Biochemist: What is the target, and where does the binder sit?

Structural biologist: It is an archaeal DUF296 domain-containing protein, possibly just one domain of it. The binder, a nanobody, sits across a helical surface and neighboring strands and loops. Both the complexes and the effects on binding are computed, not measured.

Biochemist: The target sequence is MMHKKEGNMVFAKFDKGEDLFESILKLLDIYGIRGGTVLSGIGMLRDFEIGYFNGKEYEKKFVERNHELVALHGSISEDEPRLHLHAGLAGPDHVIIGGHLFGGKVDPLLEITIVVSSFPMKRVYNDKTNLKELSF

The starting nanobody, numbered sequentially along its chain, is QVQLQESGGGLVQAGGSLRLSCAASGRTFTGYAMAWFRQTPGKEREFVAAITYYRGKTLYADSVKGRLTISRGNAKNTVSLQMNVLKPDDTAVYYCAAQQPSGLLGYDYWGQGTQVTVSS

Computed backbone of the complex, before any changes:
Amino acid sequence: MMHKKEGNMVFAKFDKGEDLFESILKLLDIYGIRGGTVLSGIGMLRDFEIGYFNGKEYEKKFVERNHELVALHGSISEDEPRLHLHAGLAGPDHVIIGGHLFGGKVDPLLEITIVVSSFPMKRVYNDKTNLKELSF
Amino acid sequence: QVQLQESGGGLVQAGGSLRLSCAASGRTFTGYAMAWFRQTPGKEREFVAAITYYRGKTLYADSVKGRLTISRGNAKNTVSLQMNVLKPDDTAVYYCAAQQPSGLLGYDYWGQGTQVTVSS
């Protein structure tokens, strides 16, 4: 990968074969990121997993073929899970599928912008939703 | 997709030591947090220890601090629980658990469990 930080923004390009989540987590380590937003992501992903939360659990779908990443957004926390990402992905028929993103591999490239907060962000369990929710 | 298998349980006398292992298989484990829980009959599962993917940060229940040590293998697809100075109260089924890097529901995957029995 290549990366650079300017002000509170991190710009990166991930190369073919890199794991999306590992690559983002590496940037969090390099730049000491304790909170922020994945503002933008474009490129392509393969071997990706998307989910829909039905109120009780995630209904997951795994897709092997690389898709155009037309949207990637999310939040970054200091606590686990460090990343909460949603994606929109277009196949060769230009139909967009998407949802909660659980994983993916870069093929052939991915360009990402992260906005870094000056304060830590947390994930706090909420008994009512049964989810770990963003807190700051 | 992720399958977890615990090993290393058994019978041990009080004051003894035991090492539990958990092997994760399936797809990549990048970003997964790993943990150990335990359960005695008639009680809810109790948190024991966790280790993060990032920097290997550890967290322990108060009841096990200083006696149990969680560690993660070099390939990060294995986790171990070193158990020292075991007490009868440590008798339980021990479960390995894993949380996906974006999993908001807590731990997504659970092993079948391994029995630890500490005799007086």
């Amino acid at each position: 990968m290549m990366h650079k930080k300017e002000g509170n923004m991190v710009f990166a390009k991930f190369d073919k074969g890199e794991d999306l989540f590992e690559s983002i987590l590496k940037l969090l380590d390099i730049y000491g990121i304790r909170g922020g937003t994945v503002l933008s992501g474009i490129g392509m992903l393969r071997d990706f997993e998307i989910g829909y939360f039905n109120g009780k659990e995630y209904e997951k779908k795994f897709v092997e073929r690389n898709h155009e990443l037309v949207a990637l957004h999310g939040s970054i926390s200091e606590d686990e899970p460090r990343l909460h990402l949603h994606a929109g992905l277009a196949g060769p028929d230009h139909v967009i599928i998407g949802g909660h993103l659980f994983g993916g591999k870069v093929d052939p490239l991915l360009e990402i912008t992260i906005v870094v907060s000056s304060f830590p962000m947390k994930r706090v369990y909420n008994d009512k939703t049964n989810l770990k929710e963003l807190s700051f | 997709q992720v399958q977890l298998q615990e090993s290393g349980g058994g019978l041990v006398q009080a004051g003894g030591s035991l090492r539990l292992s958990c092997a994760a298989s399936g797809r990549t484990f990048t970003g997964y947090a790993m943990a150990w829980f335990r359960q005695t009959p008639g009680k809810e599962r109790e948190f024991v220890a966790a280790i993060t993917y990032y920097r290997g940060k550890t967290l322990y229940a108060d009841s096990v601090k200083g006696r149990l040590t969680i560690s993660r293998g070099n390939a990060k697809n294995t986790v171990s629980l070193q158990m020292n100075v075991l007490k009868p109260d440590d008798t339980a089924v021990y479960y390995c658990a894993a949380q996906q890097p974006s999993g908001l529901l807590g731990y997504d995957y659970w092993g079948q469990g391994t029995q630890v029995t500490v005799s007086s």

The first round makes Pro101Leu in the binder's CDR3. What happens?

Structural biologist: Predicted affinity is essentially unchanged. Both side chains rest against target Phe21, so one nonpolar contact replaces another. Binder Tyr53 gains a hydrogen bond to target Glu22 without overall benefit, and proline stays.

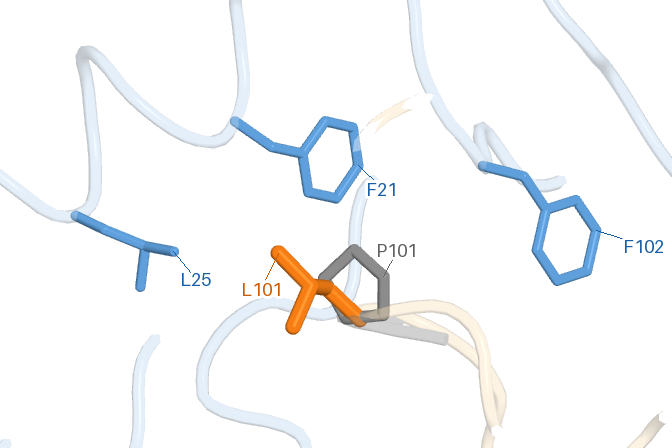
Pro101Leu near target Phe21, Leu25 and Phe102, with the old side chain gray, the new one orange and target residues blue. Dashes in these pictures mark polar contacts in a single prediction; only those that persist from model to model count as bonds in the text.

Biochemist: What about Leu104Phe, also in CDR3?

Structural biologist: Predicted affinity decreases. Leucine nestles among target Pro81, His84, His100 and Leu131, while its backbone hydrogen-bonds to that of Lys132. Phenylalanine yields no reliable model of the complex; perhaps its rigid ring is too bulky here. Leucine stays.

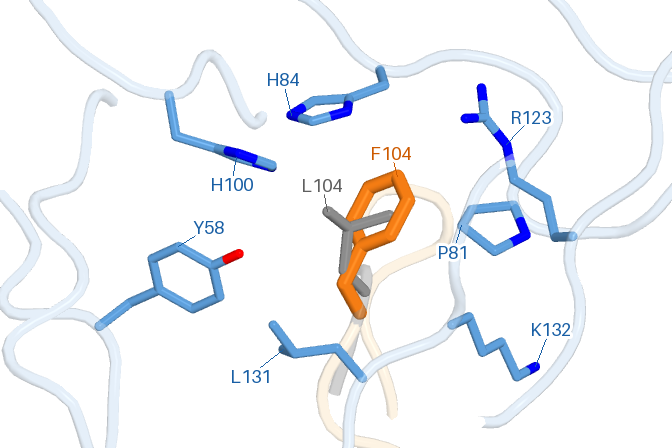
Leu104Phe with target Pro81, His84, His100, Leu131 and Lys132.

Biochemist: And Ser102Trp in the same loop?

Structural biologist: That is computed to be unfavorable. Serine touches target Phe21 and hydrogen-bonds to His100 and the Leu101 backbone. With tryptophan the binder cannot be placed confidently, plausibly because a large ring cannot occupy this small polar niche. Serine is kept.

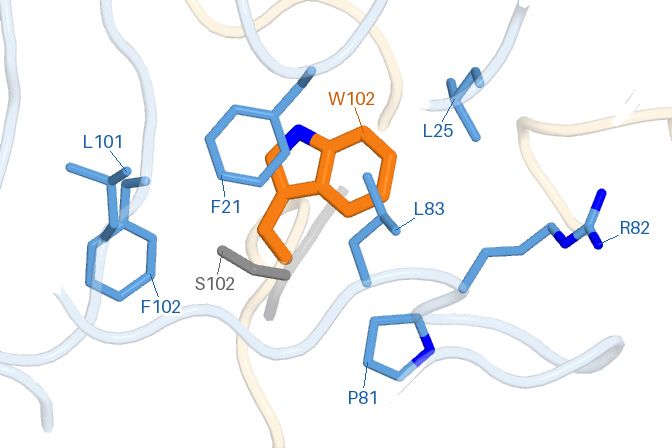
Ser102Trp with target Phe21, Leu83, Leu101 and Phe102.

Biochemist: How does Gly106Phe in CDR3 fare?

Structural biologist: It is computed to be neutral. Glycine has no consistent target contact, whereas phenylalanine lies against target Tyr125 and makes a backbone hydrogen bond to Lys132. Neighboring binder Leu105 loses contact with target Glu57, so gains and losses may cancel. Glycine remains.

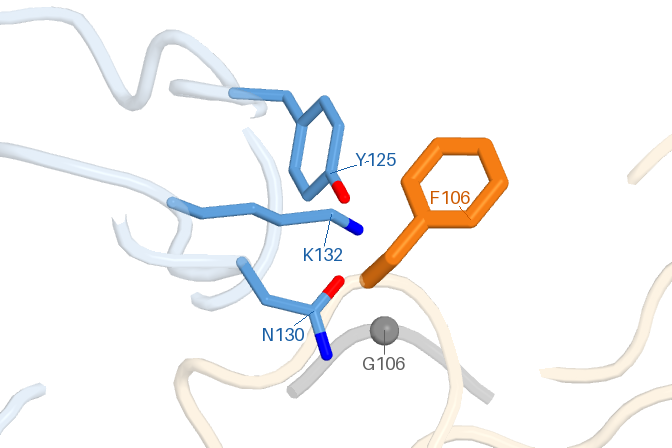
Gly106Phe with target Tyr125, Asn130 and Lys132.

Biochemist: What does Gln100Asp do in CDR3?

Structural biologist: It decreases predicted affinity. Glutamine hydrogen-bonds to target Glu49 and Lys60 and leans on Phe102. Aspartate gives no dependable binding geometry, possibly because its negative charge sits poorly near Glu49 and an aromatic ring. It is dropped.

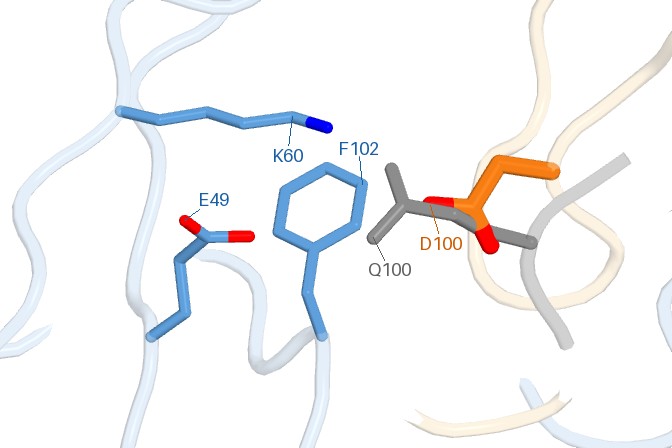
Gln100Asp with target Glu49, Lys60 and Phe102.

Biochemist: And Tyr54Val, in CDR2?

Structural biologist: Predicted affinity holds about level. Tyrosine only grazes target Leu25 and Asp29, and valine sits more snugly against both. That closer contact apparently counts for little, so the starting sequence remains the best design so far.

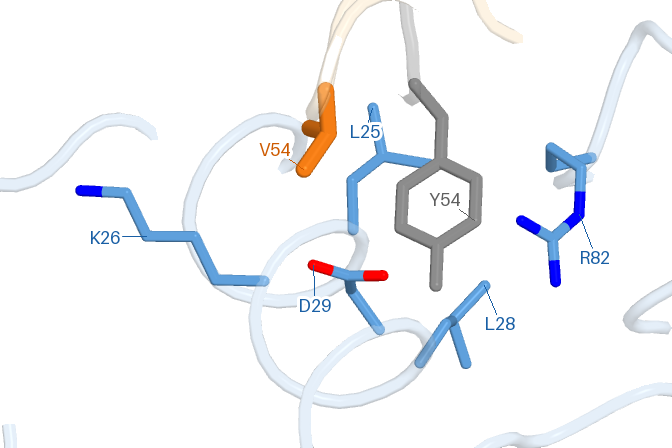
Tyr54Val with target Leu25, Asp29 and Arg82.

Biochemist: What comes of Leu105Ala in CDR3?

Structural biologist: Predicted affinity increases greatly. Leucine contacts target Phe53, Glu57, Tyr58 and Leu131; alanine keeps only Tyr58. However, binder Thr28 now hydrogen-bonds to target Glu22, and the backbones of binder Tyr53 and Tyr54 to target Glu80. Binder Arg55 loses its salt bridge to target Asp29, and binder Ser102 a hydrogen bond to target His100. I infer that removing bulk lets the nanobody settle differently. This becomes the best design so far.

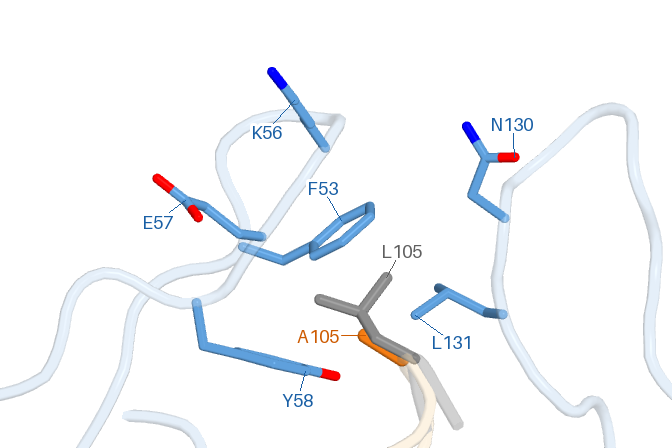
Leu105Ala with target Phe53, Glu57, Tyr58 and Leu131.

Biochemist: On that background, what about Gly31Asp in CDR1?

Structural biologist: It is computed to be strongly unfavorable. Glycine brushes target Leu25 and Glu80, while aspartate puts a negative charge close to Glu22. Repulsion is the likely cause, and binder Pro101 also loses its contact with target Leu25 and its backbone hydrogen bond to Arg82. Glycine stays.

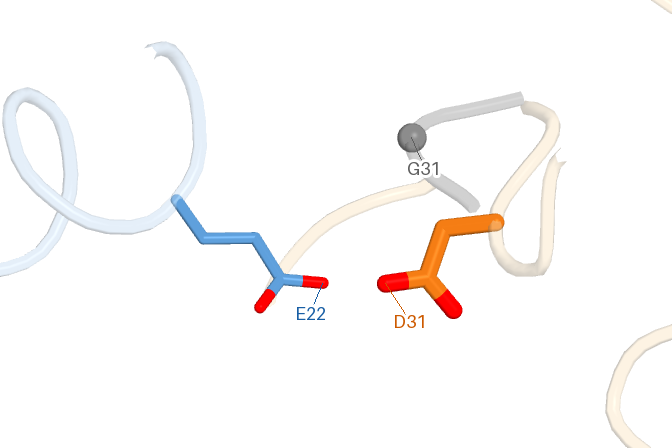
Gly31Asp near target Glu22, with the old binder laid onto the new pose.

Biochemist: And Tyr54Lys in CDR2?

Structural biologist: Predicted affinity decreases. Lysine preserves the backbone hydrogen bond to target Glu80 and adds a salt bridge to Asp29, so the contacts do not explain the loss. In general, a salt bridge need not repay the cost of stripping water from its charges. Tyrosine is retained.

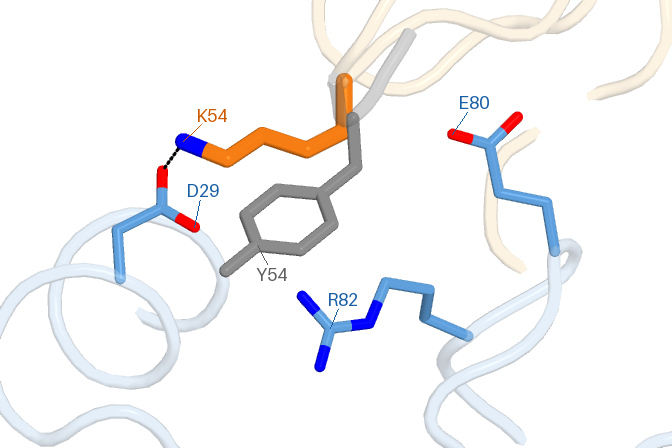
Tyr54Lys with target Asp29, Glu80 and Arg82.

Biochemist: How does Gly103Ser in CDR3 turn out?

Structural biologist: The substitution is computed to be unfavorable. Glycine skims target Pro81; serine also skims Tyr58, His100 and Phe102 without engaging any firmly. Although some contacts appear elsewhere, binder Thr28 and Tyr54 lose their hydrogen bonds to target Glu22 and Glu80. Even a small side chain may shift this loop, and glycine is kept.

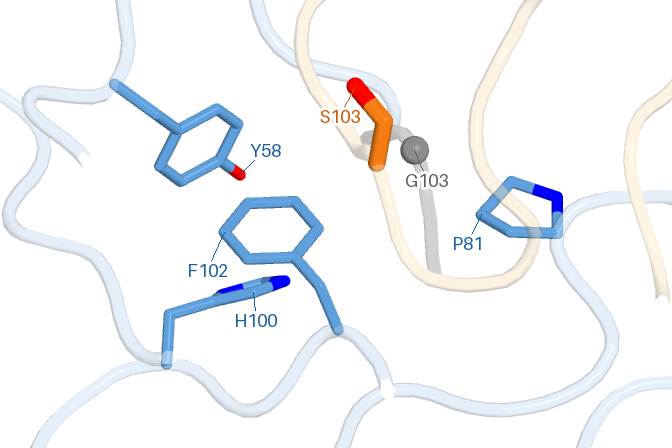
Gly103Ser with target Tyr58, Pro81, His100 and Phe102.

Biochemist: What does Gln100Thr do in CDR3?

Structural biologist: It increases predicted affinity. Glutamine here hydrogen-bonds to target Lys60 and rests on Phe102, whereas threonine only lightly touches Phe21, Pro81 and Phe102. Binder Asp108 loses a salt bridge to target Lys60, and binder Thr28 its bond to target Glu22. The benefit may be indirect: binder Arg27 now hydrogen-bonds to the target's Asp47 backbone and contacts its Gly103, while binder Gln1 reaches target Phe62. Thr100 joins Ala105 in the best design so far.

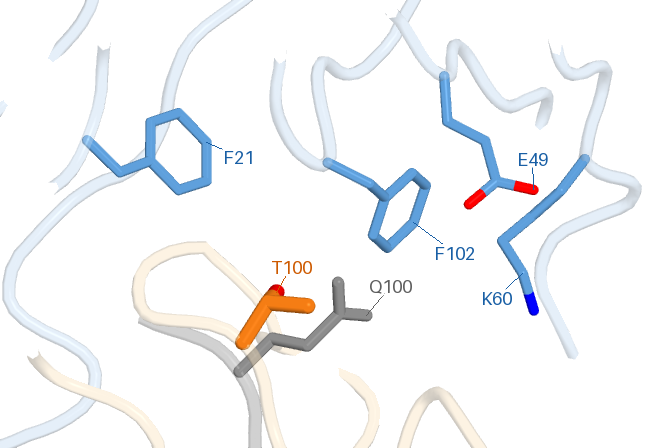
Gln100Thr with target Phe21, Glu49, Lys60 and Phe102.

Biochemist: What about Ser102Ile in CDR3?

Structural biologist: Predicted affinity decreases sharply. Serine fits against target Phe21 and Leu83, hydrogen-bonding to His100 and the Leu101 backbone. Isoleucine leaves no trustworthy complex, presumably because it adds bulk and removes the hydroxyl. It is set aside.

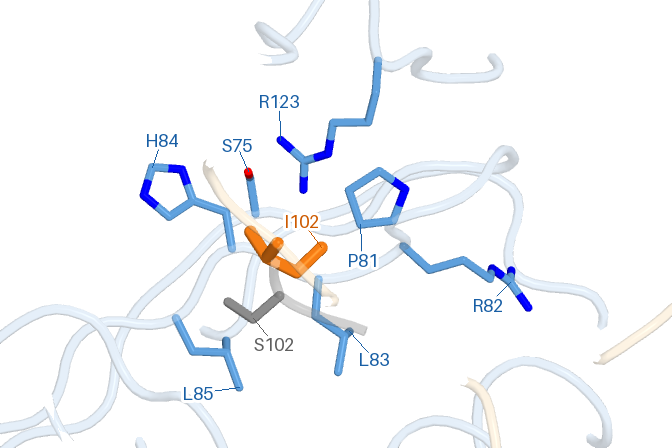
Ser102Ile near target Pro81, Leu83, His84 and Leu85, with the variant laid onto the earlier design's pose.

Biochemist: And Ser102Lys?

Structural biologist: That is computed to be highly unfavorable, again with no reliable placement. Lysine can donate hydrogen bonds, but is probably too long to reproduce serine's bonds to target His100 and Leu101. Aromatic, aliphatic and charged replacements all fare worse, suggesting that small size matters. Serine stays.

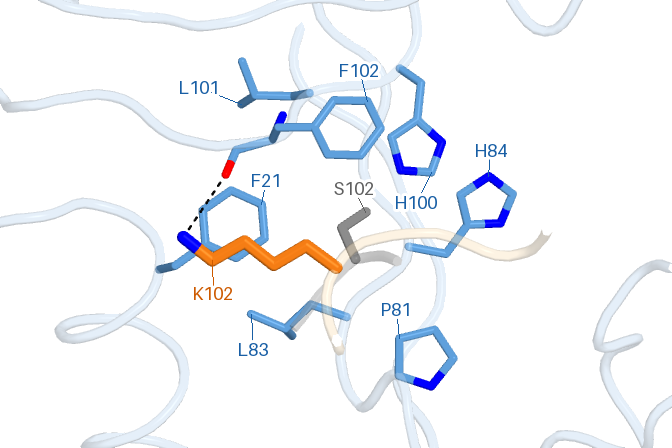
Ser102Lys with target Phe21, Leu83, His100 and Leu101.

Biochemist: How does Leu104Ile in CDR3 compare?

Structural biologist: It is computed to be favorable. Leucine now touches target His84, His100 and Arg123; isoleucine touches His84 and Leu131, keeping the backbone hydrogen bond to Lys132. Binder Tyr109 loses contact with target Lys60. Considering phenylalanine too, this spot seems to prefer a compact aliphatic shape, with branching near the backbone perhaps steadying the loop. Ile104 enters the best design so far.

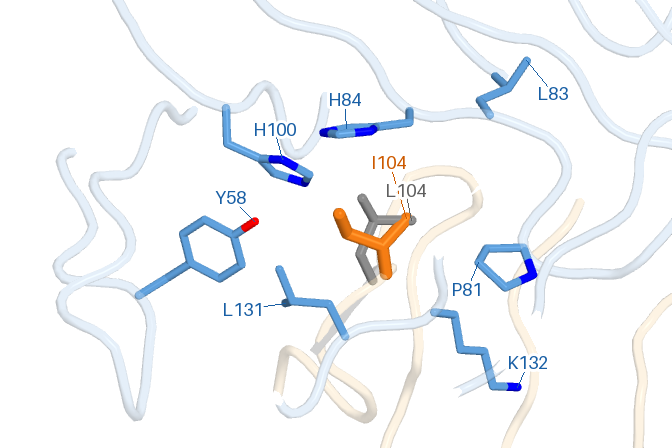
Leu104Ile with target His84, His100, Leu131 and Lys132.

Biochemist: What happens with Thr100Ser in CDR3?

Structural biologist: There is a large decrease in predicted affinity. Serine trades threonine's light contacts for closer packing on target Phe102 and a hydrogen bond to its backbone. But binder Arg27 loses its hydrogen bonds to the target's Asp47 and Phe102 backbones. Since glutamine also trails threonine, shortness alone is not the answer; threonine's branched shape may support the arrangement Arg27 needs. Threonine remains.

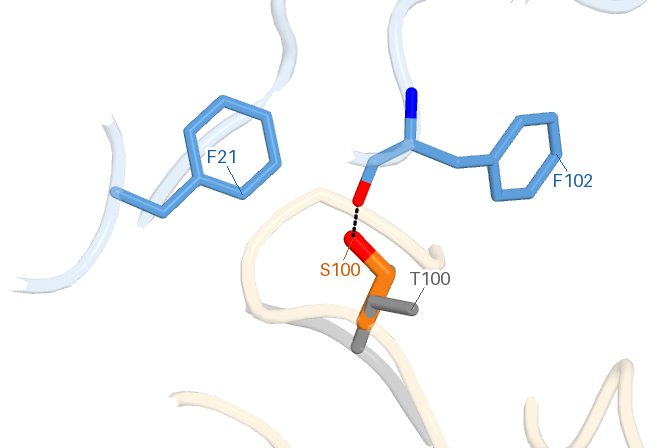
Thr100Ser with target Phe21 and Phe102.

Biochemist: And Thr52Ile, in CDR2?

Structural biologist: Predicted affinity decreases. Threonine hardly meets target Glu80, while isoleucine presses against it. The backbones of binder Tyr53 and Tyr54 lose their bonds to Glu80, and binder Arg55 comes near the likewise positive target Arg82. The nonpolar bulk probably displaces a useful polar arrangement, so threonine stays.

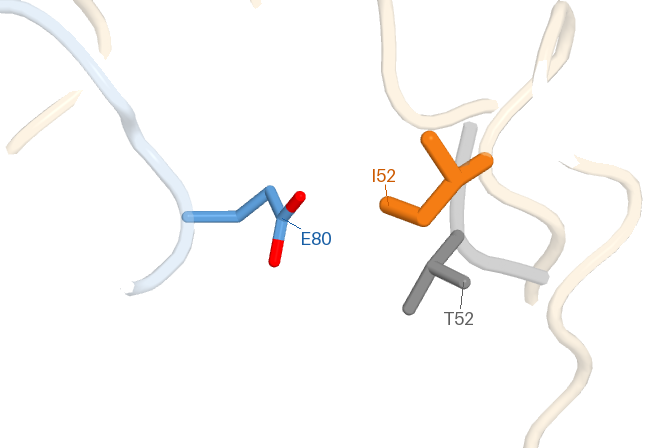
Thr52Ile with target Glu80.

Biochemist: What does Asp108Trp do in CDR3?

Structural biologist: It is computed to be very unfavorable. Aspartate lies against target Phe102 and hydrogen-bonds through its backbone to Lys60. Tryptophan finds no steady partner, and binder Arg27 loses its bond to the target's Phe102 backbone. The ring apparently cannot fit where aspartate does, and it is not kept.

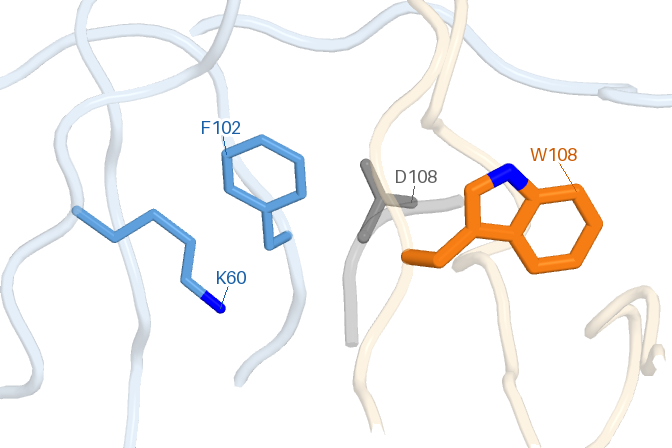
Asp108Trp with target Lys60 and Phe102.

Biochemist: Which design is best overall?

Structural biologist: The one combining Leu105Ala, Gln100Thr and Leu104Ile. Its interface is modelled confidently, and its predicted affinity is far above that of the start. Its sequence is QVQLQESGGGLVQAGGSLRLSCAASGRTFTGYAMAWFRQTPGKEREFVAAITYYRGKTLYADSVKGRLTISRGNAKNTVSLQMNVLKPDDTAVYYCAAQTPSGIAGYDYWGQGTQVTVSS

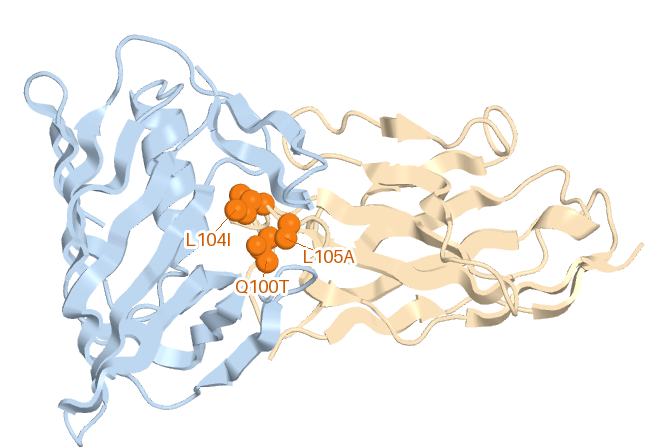
The whole final complex, target pale blue and binder pale orange, with side chains that differ from the start as orange spheres.

Biochemist: So what does this target want from a binder?

Structural biologist: The predictions favor a compact CDR3 at the center. Binder Pro101 supplies nonpolar contact with target Phe21, Leu25 and Leu83, plus backbone hydrogen bonds. Binder Ser102 supplies a small polar side chain, bonding to target His100 and the Leu85 and Leu101 backbones. Binder Ile104 provides aliphatic contact with target His84 and Leu131 and a backbone bond to Lys132. Around them, the preference is for branched threonine at 100, glycine at 103, alanine at 105 and aspartate at 108.

The other loops add polar anchors: binder Arg27 to the target's Asp47 and Phe102 backbones, binder Thr30 to target Glu22, and the backbones of binder Tyr53 and Tyr54 to target Glu80.

The predictions argue against larger side chains at binder positions 52, 102 and 103, aromatic rings at 104 and 108, and negative charge at 31 and 100. They also disfavor lysine at 54 and serine at 100, despite their new bonds: a local contact is worth having only if the interface as a whole benefits.